# Reading a minibinder interface on a putative pterin-4-alpha-carbinolamine dehydratase

A phenylalanine juts from a helix of the target, a putative bacterial pterin-4-alpha-carbinolamine dehydratase, and an 82-residue minibinder is modelled around it. All structures and binding changes here come from computation, and none was measured.

Target sequence: MQLTEEQINELLRGHPDWARNGDGIERTFEFGSFVAAFGFMSSVALISENLFHHPEWRNVYGTVQIRITDHDAGGISTNDLAWIERVDALL

Starting binder: FELTPGLSEEEKKEEVAEAIDAGADVVLDNGLDYEALRRFAIDTFLEMEILTEEEIDEMLDEALRKYLRKLRRRGGKPRFRR

The two are predicted to dock like this:
């Protein structure tokens, strides 16, 4: 279910490392190596499969750039919140 | 996905093995599906054209054995329990 603007603001306050960009939420992760980045991305990939909700992402060495949105809802939704909560719990 | 720059072919293979070890640790510590990790790792590393699927599978099998050996030494449990 798509979030209201107020609900999105609450989401961002509760998850301060994530930032809104348009109809999605983004975060860039910096790891000390590709090895550490891959370990993180492995967990994220498996969480995404479990939730059937997948980010757009890019990895270069130790950097992982992630963007998540709910294309079916047409914007940021409760699915994005659930996904972000699972991913933040890994950290 | 891009490995650390400037690696020799052997160093690239070593980095992949280390990455698979790291992925196994995190996936198993979080109670996630190891066979899903296997598929993810194969898709990722086959695209780089430095290893065969069989070589990647063996790295995944070794990482699992290594994880289970470490778990027995610690007497510990995975982070997620049923």
């Amino acid at each position: 279910m798509q979030l209201t603007e107020e609900q999105i603001n609450e989401l961002l306050r509760g998850h301060p490392d994530w930032a809104r960009n348009g109809d999605g939420i983004e975060r860039t992760f910096e790891f000390g190596s590709f090895v550490a980045a891959f370990g993180f991305m492995s967990s994220v990939a498996l969480i995404s499969e479990n939730l059937f909700h997948h980010p757009e992402w890019r990895n270069v060495y130790g950097t992982v750039q992630i963007r998540i949105t709910d294309h079916d809802a047409g914007g940021i939704s409760t699915n994005d919140l659930a996904w972000i909560e699972r991913v933040d719990a890994l950290l | 996905f891009e490995l650390t720059p400037g690696l020799s072919e052997e160093e690239k293979k070593e980095e992949v093995a280390e990455a698979i070890d790291a992925g196994a640790d995190v996936v198993l510590d979080n109670g996630l599906d190891y066979e899903a990790l296997r598929r993810f790792a194969i898709d990722t590393f086959l695209e780089m054209e430095i290893l065969t699927e069989e070589e990647i599978d063996e790295m995944l099998d070794e990482a699992l054995r290594k994880y289970l050996r470490k778990l027995r030494r610690r007497g510990g449990k995975p982070r997620f329990r049923r």

That residue is target Phe38. Mutations are always in the binder, and each mutant is made from, and compared with, the best design so far.

## Around target Leu46 and Phe38

Problem: Binder Pro5 rests on target Tyr61, and binder Leu32 on target Ser43 and Leu46. What does Pro5Lys + Leu32Lys do?

Solution: The mutant is a far poorer predicted binder, with no reliable placement on the target. Putting charges at two nonpolar contacts probably costs packing.

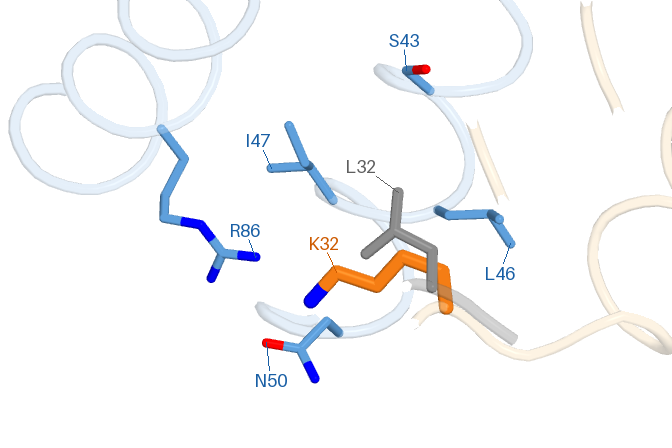
Leu32Lys beside target Ser43, Leu46, Ile47, Asn50 and Arg86, with the old side chain gray, the new one orange and target residues blue. Dashes in these pictures mark polar contacts in a single prediction; the discussion ignores those that don't recur across predictions.

Problem: Binder Glu2 lies against target Val60 and Tyr61, making a backbone hydrogen bond with the latter. Binder Ala19 meets target Phe34, Val35 and Phe38. How does Glu2Ser + Ala19Phe fare?

Solution: The predicted effect is strongly negative, and the pose becomes uncertain. A ring may not fit where alanine nestles, though serine could also contribute.

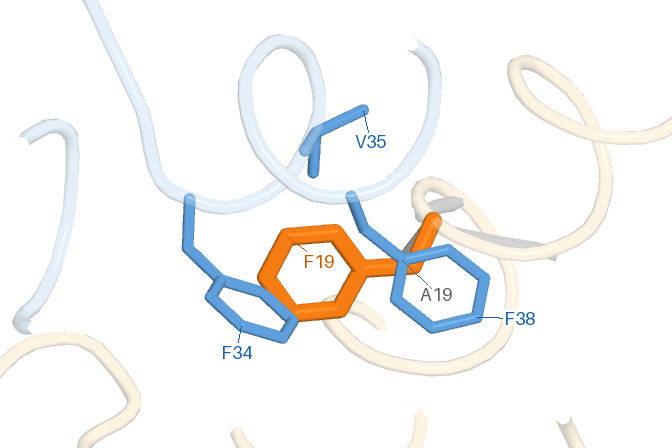
Ala19Phe, overlaid on the earlier pose, with target Phe34, Val35 and Phe38.

Problem: Binder Thr44 touches target Phe38, while binder Lys66 has no steady contact. What follows from Thr44Val + Lys66Glu?

Solution: This is a much poorer predicted binder, without a dependable pose. Valine resembles threonine in shape, and the contacts do not explain the loss.

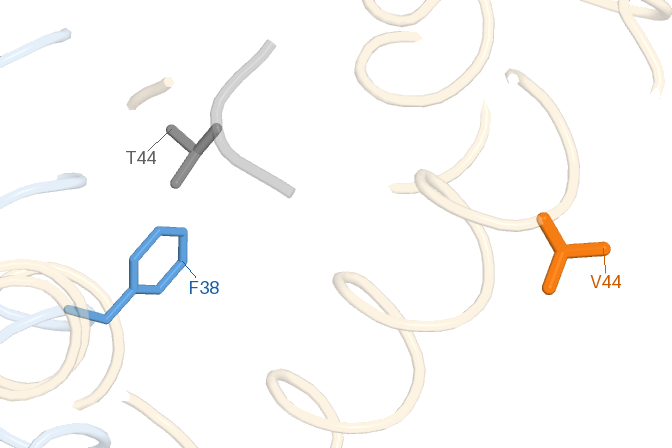
Thr44Val, overlaid on the earlier pose, with target Phe38.

Problem: Binder Leu32 sits on target Ser43 and Leu46, and binder Leu37 grazes target Ser42 and Leu46. What about Leu32Phe + Leu37Tyr?

Solution: The mutant is a far better predicted binder and becomes the best design so far. Phe32 keeps the old contacts and adds target Ile47 and Leu90, while Tyr37 settles against target Phe38 and Ser42. The broad rings probably cover this largely nonpolar face more fully.

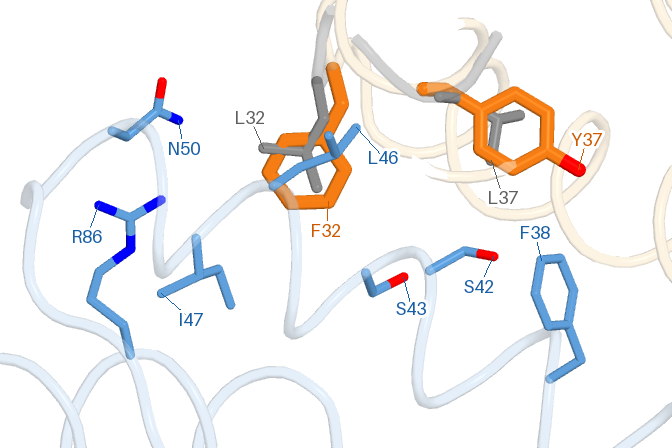
Leu32Phe + Leu37Tyr with target Phe38, Ser42, Ser43, Leu46, Ile47 and Arg86.

## The binder's helices and connecting loop

Problem: Binder Glu18 leans on target Val35. Binder Asp33 and Ala41 brush target Leu46 and Phe38, respectively. What does Glu18Met + Asp33Glu + Ala41Ser do?

Solution: The predicted effect is negative. Met18 only skims Val35, and the other contacts stay faint. These small shifts do not identify a cause.

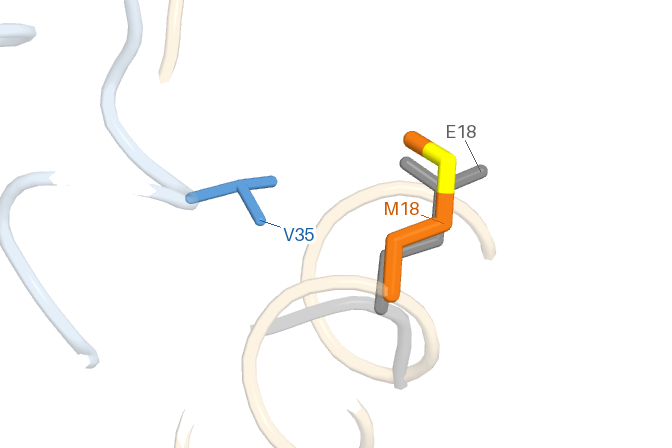
Glu18Met beside target Val35.

Problem: Binder Tyr37 lies on target Phe38 and Ser42, and binder Met48 on target Phe34. How does Tyr37Arg + Met48Gly compare?

Solution: It is a far poorer predicted binder that cannot be placed reliably. Arginine brings charge to a greasy patch, and glycine removes a side chain and may loosen the helix.

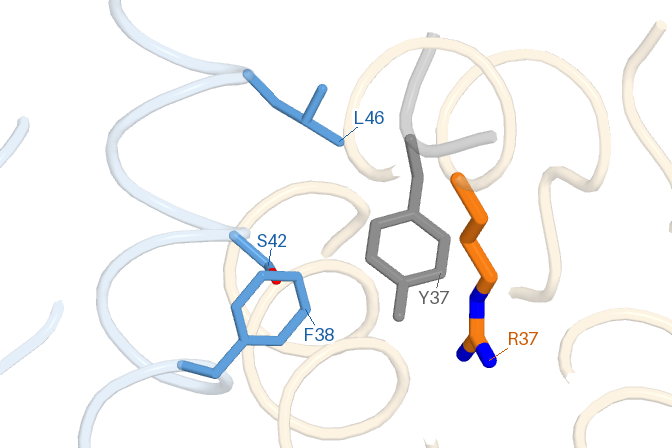
Tyr37Arg, overlaid on the earlier pose, with target Phe38, Ser42 and Leu46.

Problem: Binder Lys13 has no steady contact, while binder Phe32 spans target Ser43, Leu46, Ile47 and Leu90. What is the effect of Lys13Arg + Phe32Leu?

Solution: The predicted effect is large and negative, leaving the pose in doubt. Since the change at 13 is conservative and off the interface, losing the ring is the likelier cause.

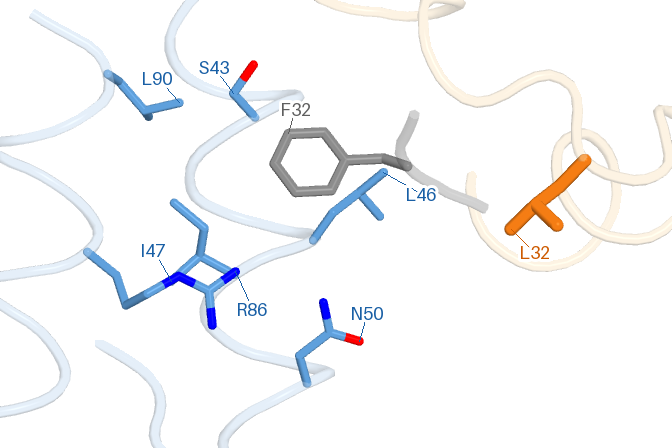
Phe32Leu, overlaid on the earlier pose, with target Ser43, Leu46, Ile47 and Leu90.

Problem: Binder Phe1 now contacts target Phe38 and Met41, Phe32 covers the patch around target Leu46, and binder Ala36 grazes that leucine. What does Phe1Met + Phe32Tyr + Ala36Gln do?

Solution: This mutant is a better predicted binder and is carried forward. Met1 keeps the old contacts and adds target Phe34 and Asn59. Tyr32 rests on target Leu46 and Ile47, and Gln36 brushes target Leu46, Glu49 and Asn50. Flexible methionine may fit its groove better, but no mutation is tested alone.

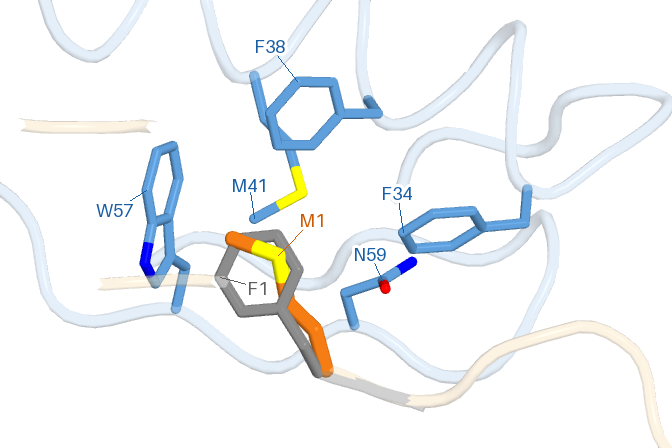
Phe1Met among target Phe34, Phe38, Met41, Trp57 and Asn59.

Problem: Binder Val26 lightly touches target Gly39 and Ser43, and binder Asp33 skims target Leu46. How does Val26Pro + Asp33Ser fare?

Solution: The predicted effect is positive, making this the best design so far. Pro26 just reaches Ser43, and Ser33 still skims Leu46. These contacts do not explain the gain, which might reflect a change in local backbone shape.

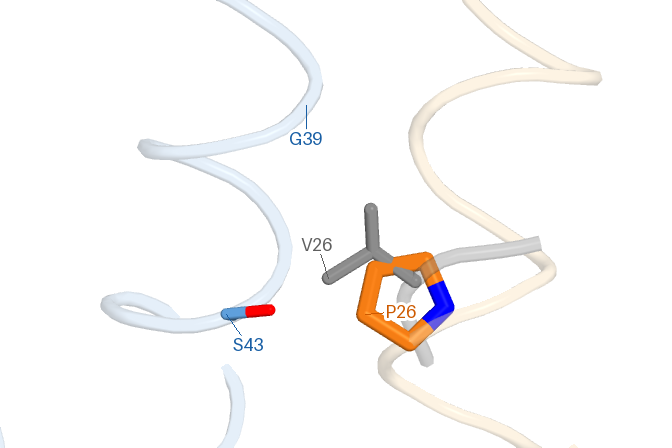
Val26Pro beside target Gly39 and Ser43.

## Target Phe34 and the wider nonpolar face

Problem: Binder Glu15 touches target Phe34, Ala19 sits among target Phe34, Val35 and Phe38, and binder Ala22 grazes target Val35 and Gly39. What follows from Glu15Asp + Ala19Ser + Ala22Gly?

Solution: The result is a poorer predicted binder, so it is dropped. Asp15 shifts to Val35, Ser19 keeps only Phe38, Gly22 has no steady contact, and binder Met1 loses Phe38. Shorter or more polar side chains probably loosen the fit.

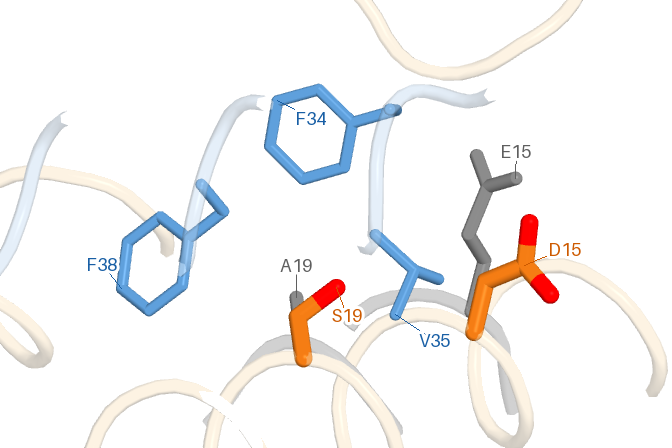
Ala19Ser + Glu15Asp with target Phe34, Val35 and Phe38.

Problem: Binder Pro5 rests on target Tyr61, and binder Phe45 bridges target Phe34 and Phe38. What does Pro5Asn + Phe45Ile do?

Solution: The predicted effect is negative. Asn5 leaves Tyr61, and Ile45 reaches only Phe38. Binder Thr4 picks up Tyr61, but binder Glu2, Val27 and Thr44 lose their packing against target Tyr61, Ser42 and Phe38, respectively. Both original rings may help seat the binder.

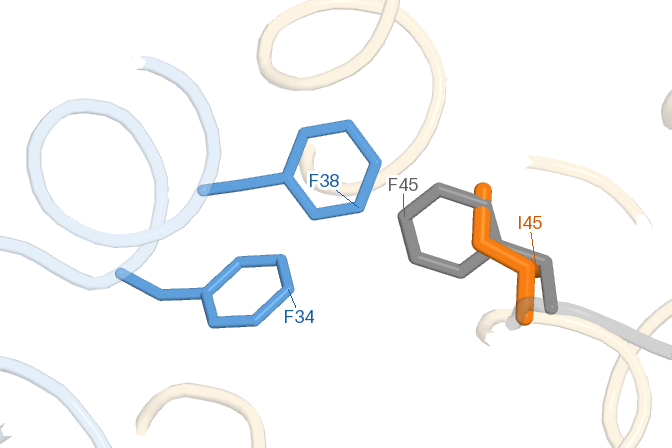
Phe45Ile with target Phe34 and Phe38.

Problem: Binder Glu2 now makes backbone hydrogen bonds with target Asn59 and Tyr61 and lies against target Val60 and Tyr61. Binder Glu15 touches target Phe34. How does Glu2Leu + Glu15Val compare?

Solution: It is a much poorer predicted binder with no trustworthy pose. Both sites may suit long side chains whose polar tips can reach water.

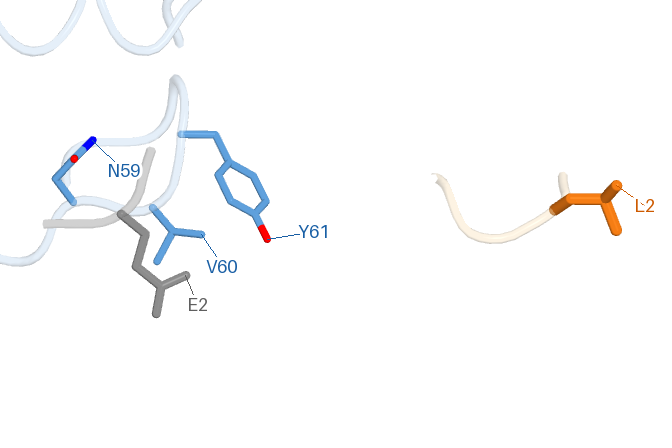
Glu2Leu, overlaid on the earlier pose, with target Asn59, Val60 and Tyr61.

Problem: Binder Glu18 contacts target Val35. Binder Tyr32 rests on target Leu46 and, in the best design so far, hydrogen-bonds to target Arg86. What about Glu18His + Tyr32Ile?

Solution: The predicted effect is strongly negative. His18 only grazes Val35, Ile32 keeps Leu46 without the hydrogen bond, and binder Gln36 slips off Leu46. Phenylalanine served at 32 without a hydroxyl, so the lost ring may matter more than the lost bond.

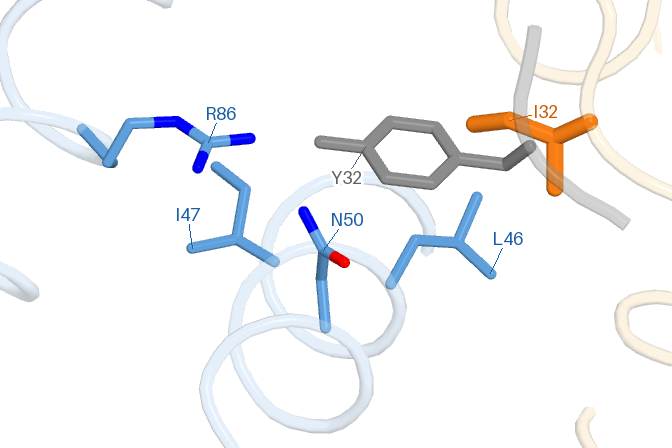
Tyr32Ile with target Leu46, Ile47, Asn50 and Arg86.

Problem: Binder Phe40 nests among target Phe38, Met41, Ser42, Ala45 and Trp57, and binder Phe45 meets target Phe34 and Phe38. What does Phe40Asp + Phe45Leu do?

Solution: The mutant is a far poorer predicted binder, and its placement is unresolved. Burying a carboxylate in this mostly nonpolar pocket should be costly, and leucine may cover less than the ring at 45.

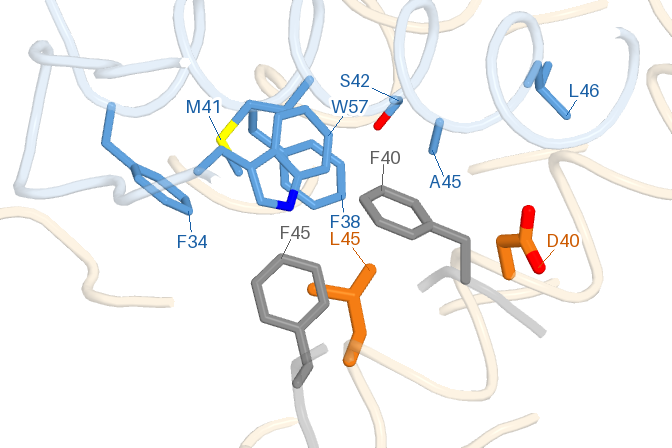
Phe40Asp + Phe45Leu with target Phe34, Phe38, Met41, Ser42, Ala45 and Trp57.

## The rim near target Val35, Glu49 and Tyr61

Problem: Binder Glu15 and Glu18 touch target Phe34 and Val35, respectively, and binder Tyr37 lies on target Phe38 and Ser42. How does Glu15Ile + Glu18Leu + Tyr37Ile fare?

Solution: The predicted effect is sharply negative, with no reliable complex. Isoleucine may not replace the flat ring at 37, and the lost glutamates could contribute too.

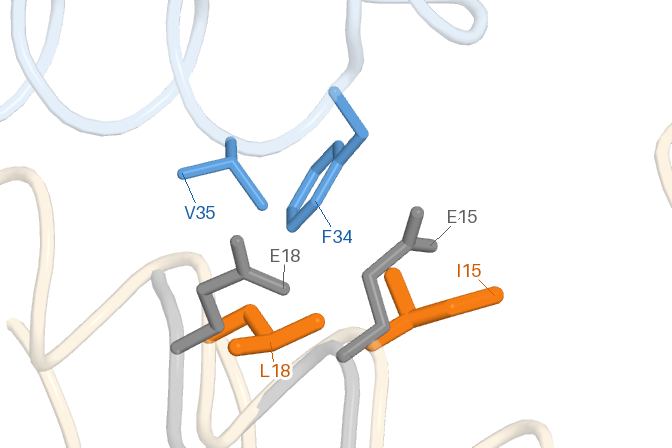
Glu15Ile + Glu18Leu, overlaid on the earlier pose, with target Phe34 and Val35.

Problem: Binder Glu15 meets target Phe34, while binder Ser33 brushes target Leu46 and Gln36 presses against it. What follows from Glu15Leu + Ser33Asn + Gln36Asp?

Solution: This is a much poorer predicted binder whose pose is uncertain. Asp36 could be repelled by target Glu49, though every mutant replacing Glu15 has also lost ground.

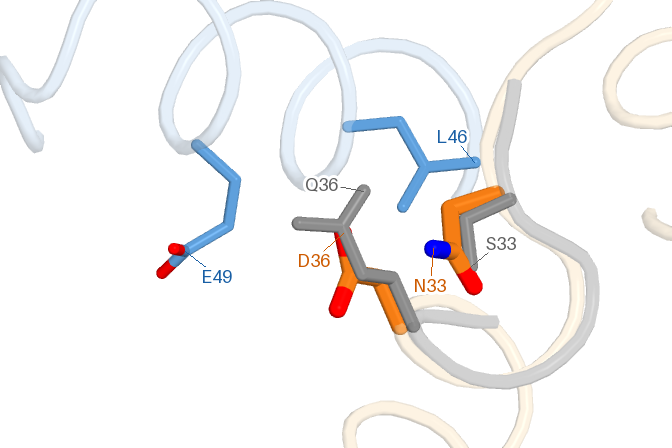
Gln36Asp + Ser33Asn near target Leu46 and Glu49.

Problem: Binder Glu18 leans on target Val35, and binder Ala22 skims target Val35 and Gly39. What does Glu18Asn + Ala22Tyr do?

Solution: The predicted effect is about neutral, and the mutant is not kept. Tyr22 spreads over target Val35, Ala36 and Gly39, but Asn18 only grazes Val35 and binder Met1 loses target Phe38. Gains and losses may cancel.

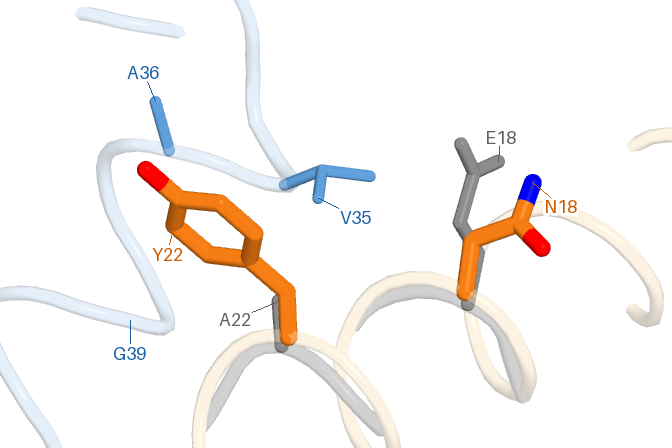
Ala22Tyr + Glu18Asn with target Val35, Ala36 and Gly39.

Problem: Binder Glu2 pairs with the target strand at Asn59 to Tyr61, binder Pro5 rests on Tyr61, and binder Phe45 bridges target Phe34 and Phe38. What about Glu2Asp + Pro5Ser + Phe45His?

Solution: The mutant is a far poorer predicted binder, lacking a credible pose. Each replacement offers less nonpolar surface, which probably weakens packing.

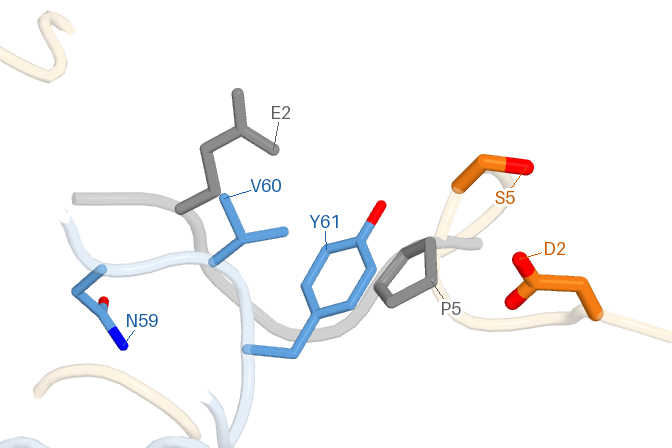
Glu2Asp + Pro5Ser, overlaid on the earlier pose, with target Asn59, Val60 and Tyr61.

Problem: Binder Glu2 runs along target Asn59 to Tyr61, Glu18 contacts target Val35, and Gln36 contacts target Leu46. How does Glu2Arg + Glu18Ala + Gln36Val compare?

Solution: Predicted binding is essentially unchanged, so the best design so far stands. Arg2 retains the packing and backbone hydrogen bonds despite nearing the like charge of target Arg58. Ala18 keeps Val35, Val36 touches target Leu46 and Glu49, and binder Tyr37 gains Leu46. Length may matter more than the sign of the charge at 2.

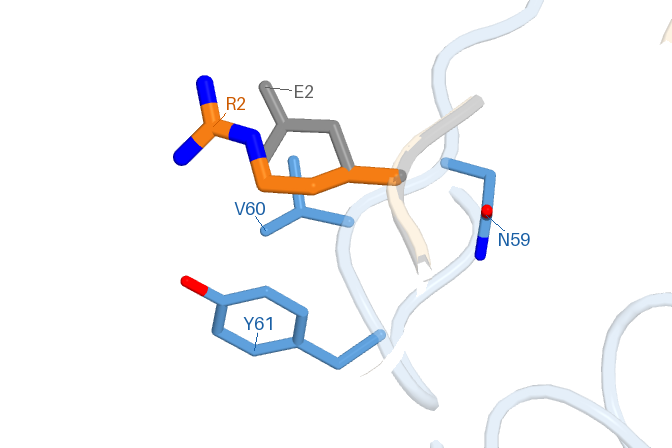
Glu2Arg beside target Asn59, Val60 and Tyr61.

## What the target wants

The best design overall arose with Val26Pro + Asp33Ser. Relative to the start, it carries Phe1Met + Val26Pro + Leu32Tyr + Asp33Ser + Ala36Gln + Leu37Tyr, and it is a far better predicted binder with a confidently modelled interface.

Final binder: MELTPGLSEEEKKEEVAEAIDAGADPVLDNGYSYEQYRRFAIDTFLEMEILTEEEIDEMLDEALRKYLRKLRRRGGKPRFRR

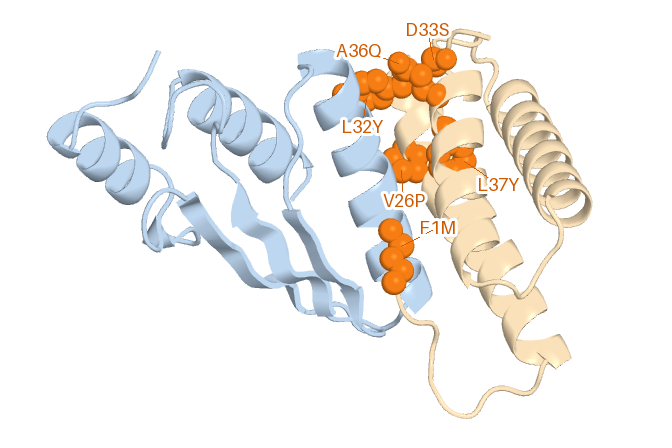
The final complex, with the target pale blue, the binder pale orange and side chains that differ from the start as orange spheres.

Because mutations came in groups, each positional preference is an inference. The predictions favor aromatic cover for the target's nonpolar helical face: binder Phe40 in the pocket by target Met41 and Trp57, Phe45 across target Phe34 and Phe38, Tyr37 on target Phe38 and Ser42, and tyrosine or phenylalanine at 32 over target Leu46, where tyrosine can also reach target Arg86.

Around this core, they favor a small alanine at binder position 19 and keeping binder Met1, Pro5, Glu15 and Thr44. Binder position 2 appears to need a long, polar-tipped side chain, with its backbone paired to target Asn59 and Tyr61. Binder positions 18, 22 and 36 tolerate some variety.

The predictions argue against charges at binder positions 32, 37 and 40, aliphatic replacements for the core rings, bulk at 19, an acid at 36 near target Glu49, and greasy substitutes for binder Glu2 and Glu15.